Minibinder design against a DUF1697 domain-containing protein

The starting design was a helical, 70-residue minibinder that sat with its third helix across a strand and the neighbouring helices of the target, a DUF1697 domain-containing protein. Nothing was tested at the bench, so every structure and every effect on binding is a model's prediction.

Target sequence: MSTLWLALLKGVNRENVPMPELESALTERGFLAVRSVLEGGNLAFRSEQTRDELEEALREILKSNFGVRTRPVLLKASQFQAVLQDNPVPDKCDVSPGNVHVLFLRKPALQPDFQQIERFKESSEAWYLLDDALYLYTPGDFQKSKLAVRLERLVGVGTAPRSWAEVMDIRQLLDSR

Starting design: MSNNYSKEEIKAELKALARAVDENAEEFLKNYSLKVDLGVVKSKGWLKLTEEQREKYIELYESYEELERQ

The two are predicted to dock like this:
Amino acid sequence: MSTLWLALLKGVNRENVPMPELESALTERGFLAVRSVLEGGNLAFRSEQTRDELEEALREILKSNFGVRTRPVLLKASQFQAVLQDNPVPDKCDVSPGNVHVLFLRKPALQPDFQQIERFKESSEAWYLLDDALYLYTPGDFQKSKLAVRLERLVGVGTAPRSWAEVMDIRQLLDSR
Amino acid sequence: MSNNYSKEEIKAELKALARAVDENAEEFLKNYSLKVDLGVVKSKGWLKLTEEQREKYIELYESYEELERQ
């Protein structure tokens, strides 16, 4: 049985990358059992290719077919499950799933800019960096958080942010496969 | 010299590092897995650790990685 993958896009919506068209394009490229959930580019599929090969293929399709330049974050389903299990703030996720965001990392963030992170972090906010994800608690508005809007740059690797509520929908996508 | 910490020893040493950073170490360590506790201490404390304490952290992390390979 081939490996189950999750691809998470950023900067994608119904108008620039409709999911049915992306699913068809991926299927034509040889991705197997392609499915998606929500409109923001949450894709599951099976493939024997490496993560780097899949990333390049997806980037080519996004650019060639849709004119979109974004670098997807690719995880094996096992990596996604580890992110759920390694949640450092399960109580905040239970109470306020919209106030916790998982920033899935394209690569491990080896040299985060701790000083600038602390500069922009509000005292009410919290962040936790693990190998595959950064977990960000923003009790205010994530969209207005000075830290959240800068965090990809400050950790130094590409990210794909999802609220914990969205993570639960994505989990269901993987479970139905 | 090889780092021969057991999981229990790594957790104890991490607790000591967390207390050096914040008098309420329990705020950092909430009975999560060792992997999570390592990430929490680094995220919450890196800037506040001395160079010697950062070297200790690196030893603990390397020992954890060695245990995971077993």

In helix 3 of the binder, Lys35 formed a salt bridge with target Asp86, and Val36 lay against Asp86 and Pro88. Binder Val40, Ser43 and Lys44 met the target strand around Trp127 and Tyr128, while Lys42, Trp46 and Leu47 gathered around target Phe114. Outside that helix, binder Lys30, Tyr32 and Tyr61 reached target Lys92, Pro90 and Asp131, respectively. Throughout, residues numbered up to 70 belong to the binder and higher numbers to the target. Each round was built on the current lead and compared with it.

Round 1. K42L+S43T+L47Y changed the far end of helix 3. Lys42 had rested on target Phe114, Leu47 on Phe114, Gln115 and Glu118, and Ser43 had touched Trp127 and hydrogen-bonded to the Leu129 backbone. Computed binding went down sharply, and the variant had no reliable placement. A branched threonine or bulky tyrosine may have crowded the site, though the effects could not be separated.

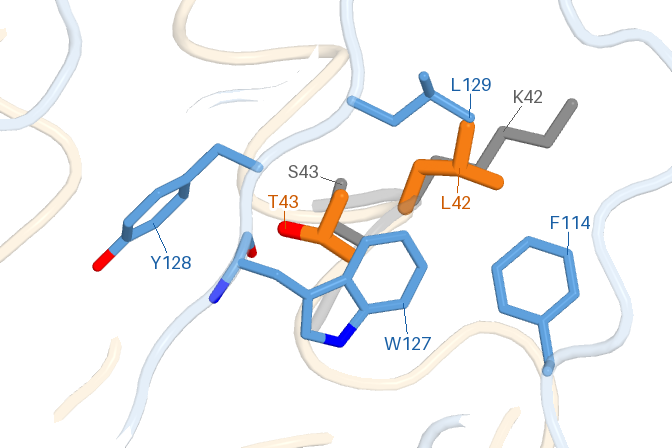
S43T and K42L near target Phe114 and Trp127 to Leu129, with old side chains in gray, new ones in orange and target residues in blue. Dashes in these pictures mark polar contacts in a single prediction; the text goes by what most predictions agree on, which may be fewer bonds.

Round 2. G39R put a long, charged side chain where glycine had only grazed target Leu129 and Leu130. Predicted affinity was far lower, with no trustworthy binding arrangement. Having no side chain, glycine probably let the helix lie close to the target strand, and arginine may not have fitted in between.

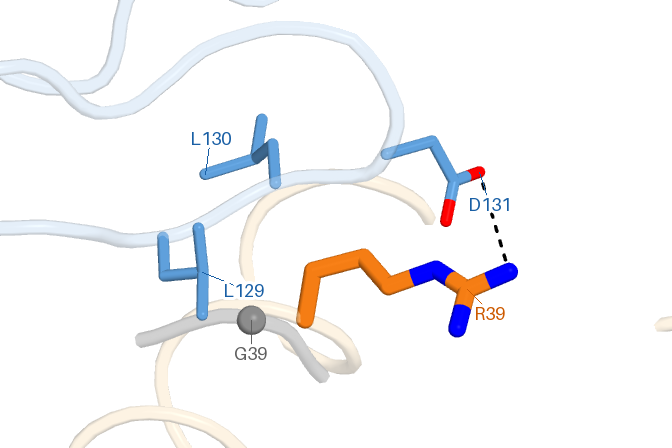
G39R beside target Leu129, Leu130 and Asp131.

Round 3. K30R+K42I+K44L replaced lysines that had sat near the like charge of target Lys92, against Phe114 and against Tyr128, respectively. The result was a steep fall in computed binding. The model could not place the variant with confidence. Arginine preserved the positive charge at position 30, and isoleucine may have lacked the reach of Lys42, but no single substitution could be blamed.

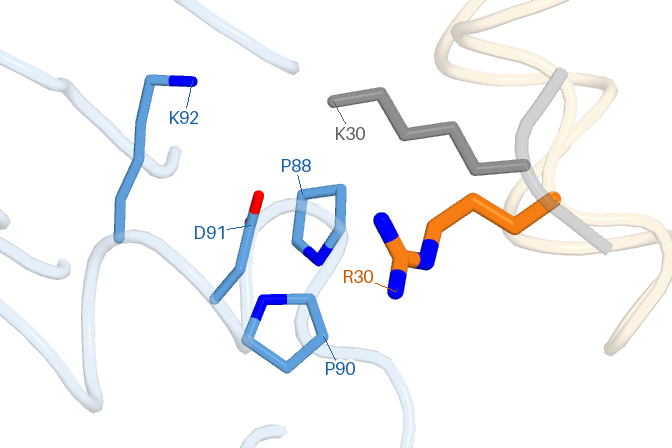
K30R near target Pro88, Pro90, Asp91 and Lys92.

Round 4. In Y32F+V36M+S43A, the old residues were the loop tyrosine on target Pro90, the valine on Asp86 and Pro88, and the serine bonded to the Leu129 backbone. Predicted affinity ended up much lower, and no dependable pose emerged. Alanine has no hydroxyl to offer a backbone, a plausible cost, although the changes at positions 32 and 36 could also have mattered.

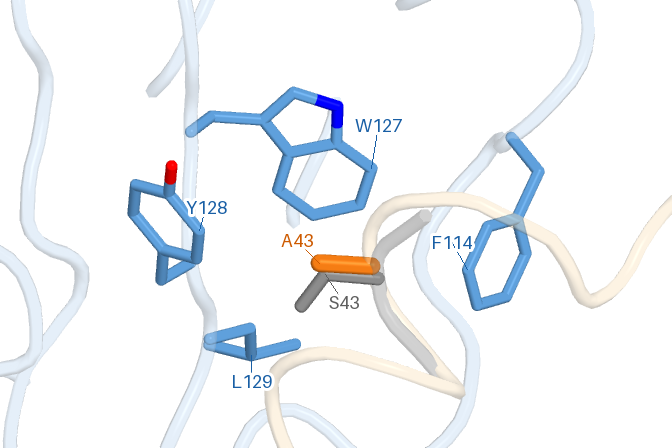
S43A among target Phe114, Trp127, Tyr128 and Leu129.

Round 5. Y32L+V36S+S43A altered the same contacts with target Pro90, Asp86, Pro88 and the strand. Computed binding dropped heavily, leaving the binder's position uncertain. Smaller residues at 32 and 36 presumably gave up nonpolar packing. S43A was shared with round 4, which made it a suspect without proving it responsible.

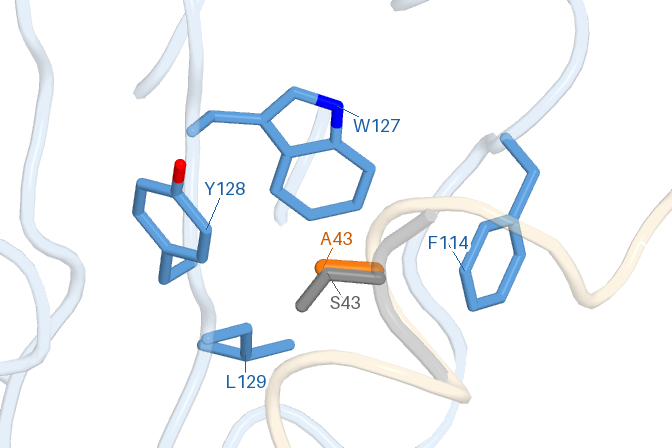
S43A facing target Trp127 to Leu129, with Phe114 nearby.

Round 6. S33H enlarged a loop serine that had made only glancing contact with target Asp86. Predicted affinity was lower, and the pose was unreliable. The contacts did not explain this, though a histidine ring might have disturbed the loop leading into helix 3.

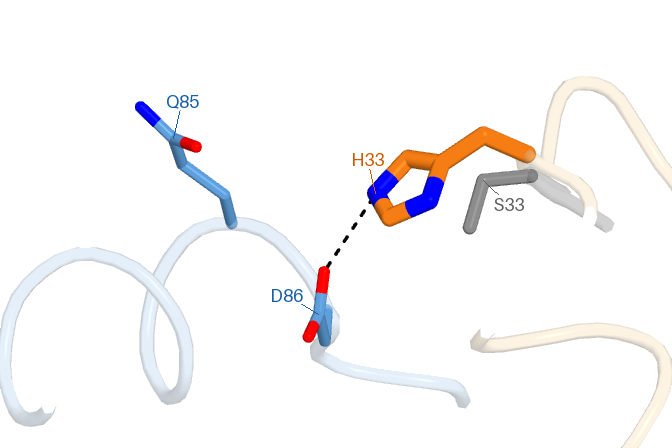
S33H near target Gln85 and Asp86.

Round 7. K42S+S43E+L47Y replaced Lys42 and Leu47, both on target Phe114, together with Ser43 on the strand. Computed binding went down by a wide margin, and the model found no convincing complex. Serine is probably too short to cover Phe114 as the lysine's carbon chain did, and a charged glutamate seems ill suited to the aromatic surroundings of position 43. The tyrosine may have added to the cost.

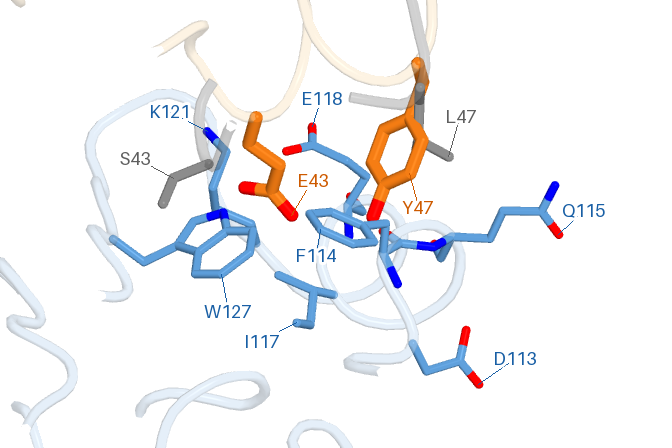
S43E and L47Y near target Phe114, Gln115, Glu118 and Trp127.

Round 8. Y61K changed a helix 4 tyrosine that had hydrogen-bonded to target Asp131. Computed binding went up, and the variant replaced the starting design as the current lead. Lys61 formed a salt bridge with the same aspartate. A flexible, positive side chain probably suited this acidic residue better than a neutral hydroxyl did.

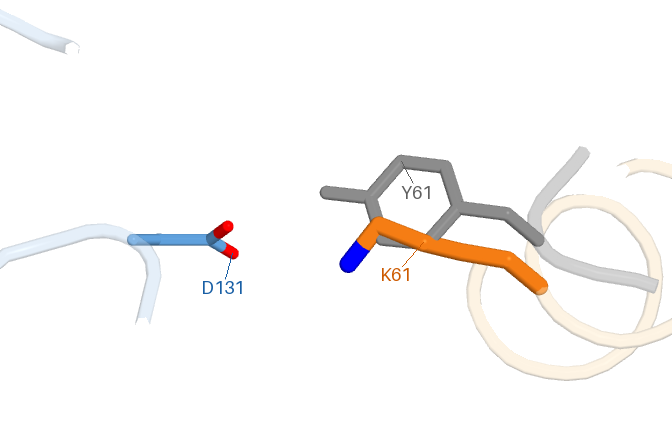
Y61K with target Asp131.

Round 9. D37L+T50S+I58E involved positions in helix 3, the following loop and helix 4, none in steady contact with the target. Predicted affinity was higher, so all of them joined Y61K in the current lead. The new residues made no lasting target contacts either, leaving the gain unexplained at the interface. An effect on the binder's own fold was possible.

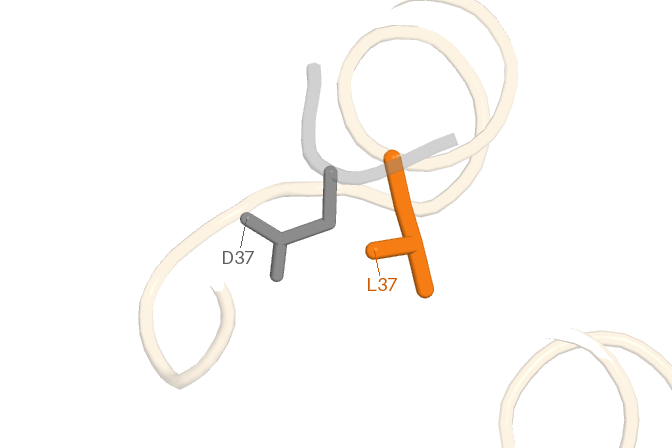
D37L, with no target residue close enough to be drawn.

Round 10. K35I put a branched, nonpolar residue in place of the lysine paired with target Asp86. A large loss of computed binding followed. Ile35 still touched Asp86 but could not form the salt bridge. Since this substitution was made alone, it suggested that the position needed a positive charge as well as contact.

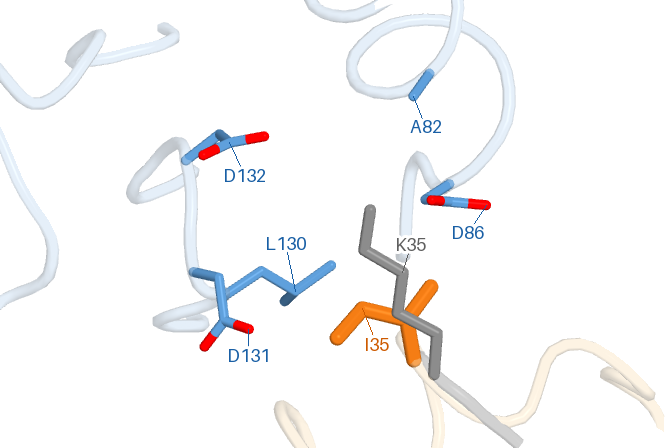
K35I near target Ala82, Asp86 and Leu130 to Asp132.

Round 11. K35N+G39W+K42V replaced the salt-bridge partner of target Asp86, the glycine skimming Leu129 and Leu130, and the lysine on Phe114. Predicted affinity was much lower, and the variant could not be placed reliably. Neutral asparagine and bulky tryptophan echoed the likely problems of rounds 10 and 2, lost charge and crowding, while valine's share was unknown.

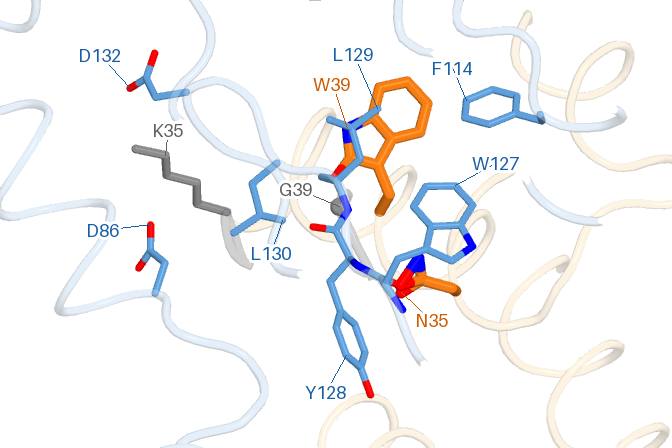
G39W and K35N near target Asp86, Phe114 and Trp127 to Leu130.

Round 12. N4E+K44L+G45Y changed Lys44, which had lain against target Tyr128, along with Asn4 and Gly45, which had no steady target contact. Computed binding rose, and the whole set was carried into the current lead. Leu44 kept the contact with Tyr128, while Glu4 and Tyr45 gained no consistent partner. Leucine may have suited the aromatic ring better, and replacing glycine may have steadied the helix, but neither was isolated. K44L was evidently tolerated here, which cast suspicion on its companions in round 3.

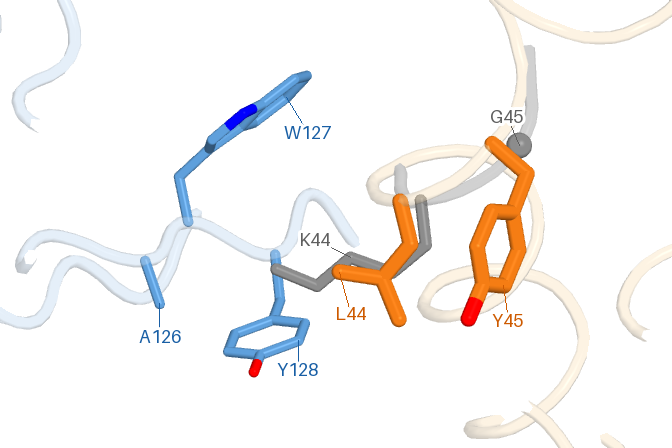
K44L and G45Y beside target Ala126, Trp127 and Tyr128.

Round 13. Y32L+G39R+V40Y replaced Tyr32, which in the current lead lay on target Pro88 and hydrogen-bonded to its backbone, as well as Gly39 near Leu129 and Leu130 and Val40 on Tyr128. Predicted affinity fell steeply, and the binder adopted a different pose. Leu32 now met target Phe114, Trp127 and Leu129, and Arg39 paired with Asp131. Tyr40 bonded to the Ala109 backbone and touched Leu110, Pro112, Phe114 and Leu129. Added bulk at 39 and 40 may have dislodged the helix, and the new contacts apparently did not compensate.

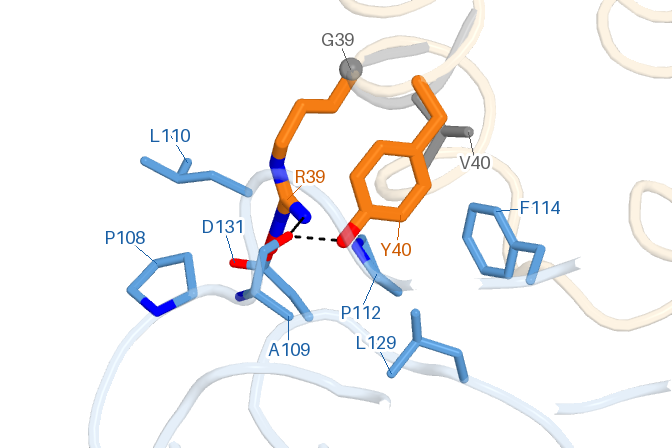
V40Y and G39R near target Ala109, Leu110, Pro112, Phe114, Leu129 and Asp131.

Round 14. Y32W offered a larger aromatic ring in place of the tyrosine that touched target Pro88 and bonded to its backbone. Computed binding went down. Trp32 stayed against the proline but lost the hydrogen bond, suggesting that ring contact alone did not replace what tyrosine provided.

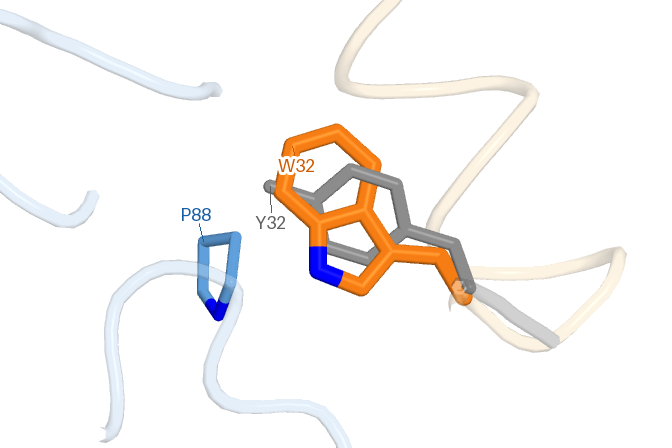
Y32W with target Pro88.

Round 15. Y32M put a flexible, nonaromatic side chain at the same contact with target Pro88. This left predicted affinity far lower. Met32 touched the proline without a hydrogen bond, and new contacts from binder Phe28 to target Tyr128 and from Ser43 to Leu129 did not offset the loss. The drop was larger than with tryptophan, so both the ring and the hydrogen bond probably contributed.

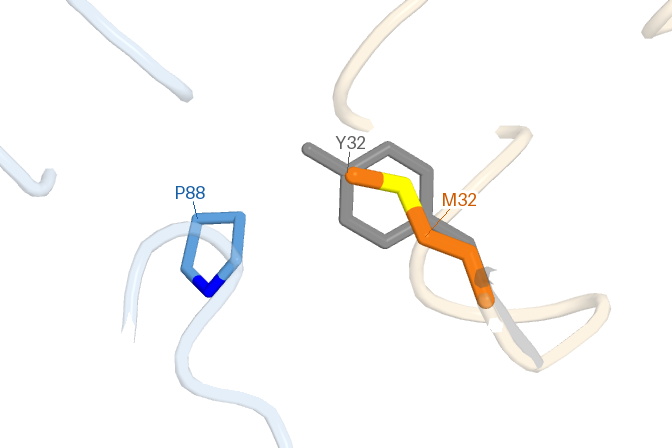
Y32M with target Pro88.

Round 16. K35L replaced the lysine that both leaned on target Asp86 and formed a salt bridge with it. Computed binding declined greatly, and no credible pose remained. Leucine lacks the branching near the backbone that isoleucine has, so their similar results pointed to the missing charge as the likely cause.

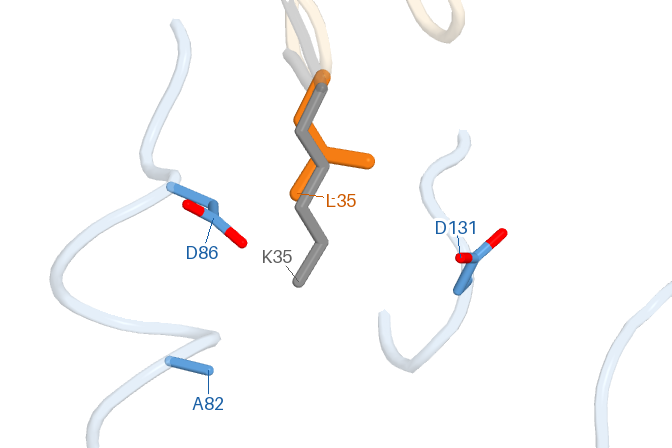
K35L near target Ala82, Asp86 and Asp131.

Round 17. K35Q+S43N+L44A changed the lysine paired with target Asp86, the serine touching Trp127 and Tyr128 and bonded to the Leu129 backbone, and the leucine on Tyr128. Predicted affinity was far lower, with the binder sitting differently. Gln35 and Asn43 had no steady target contact, and Ala44 only brushed Leu129. The neutral amides apparently could not stand in for lysine and serine, though the smaller alanine may also have contributed.

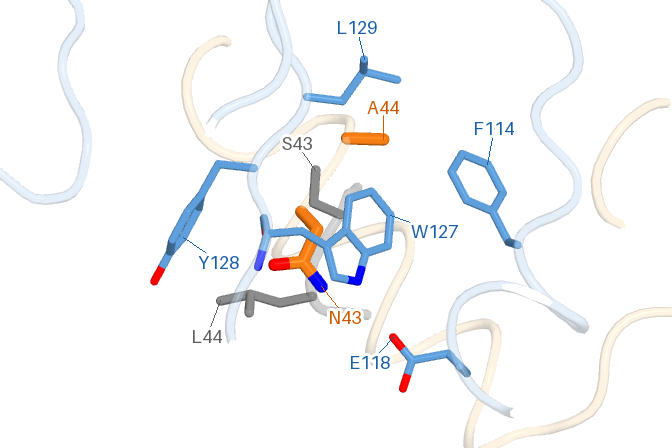
S43N and L44A near target Phe114, Glu118 and Trp127 to Leu129.

Round 18. V36A+W46V+L47W replaced Val36 on target Asp86 and Pro88, Trp46 on Phe114, and Leu47 on Phe114, Gln115 and Glu118. Computed binding went down sharply, and the model gave no dependable placement. Shrinking positions 36 and 46 probably removed packing that a larger residue at 47 could not restore.

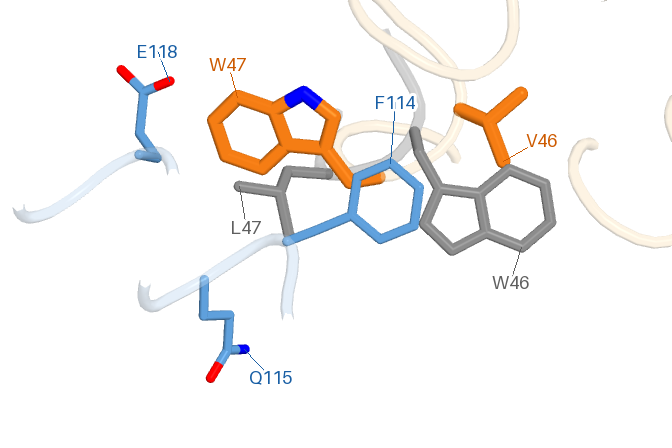
L47W and W46V around target Phe114, Gln115 and Glu118.

The best design overall was the one from round 12, carrying N4E+D37L+K44L+G45Y+T50S+I58E+Y61K. Its predicted affinity was far higher than that of the starting design, and its interface was modelled with confidence.

Final design: MSNEYSKEEIKAELKALARAVDENAEEFLKNYSLKVLLGVVKSLYWLKLSEEQREKYEELKESYEELERQ

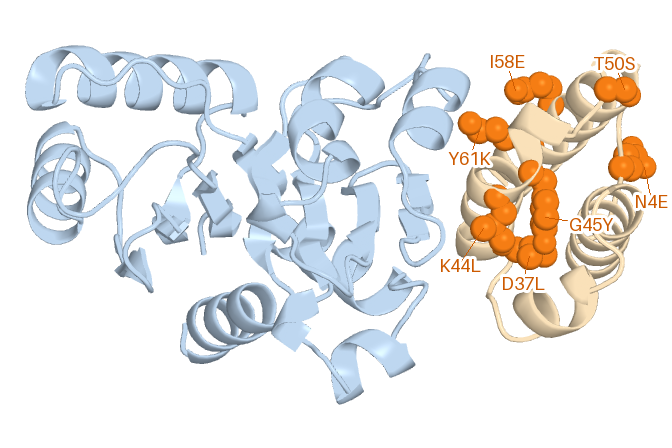
The whole final complex, with the target in pale blue, the binder in pale orange and side chains that differ from the start as orange spheres.

For this target, the predictions favored keeping the contact face of helix 3 and its preceding loop largely intact. Single substitutions gave the clearest preferences: positively charged Lys35 opposite target Asp86, Tyr32 with both a ring and a hydrogen bond for Pro88, and Gly39 where the helix passed Leu129 and Leu130. Lysine was also favored over tyrosine at binder position 61, near target Asp131, although its salt bridge was not among the final model's contacts.

The other preferences came from combined substitutions and were less certain. The models favored small, hydroxyl-bearing Ser43 for the target's Leu129 backbone, compact Val36 against Asp86 and Pro88, and nonpolar Val40 and Leu44 against Tyr128. Around target Phe114, they favored the long chain of Lys42, the broad ring of Trp46 and the moderate size of Leu47. Changes to avoid, on these predictions, were a neutral residue at 35, loss of the tyrosine at 32, added bulk at 33 or 39, and probably any replacement of Ser43 or reshaping of the cluster around Phe114.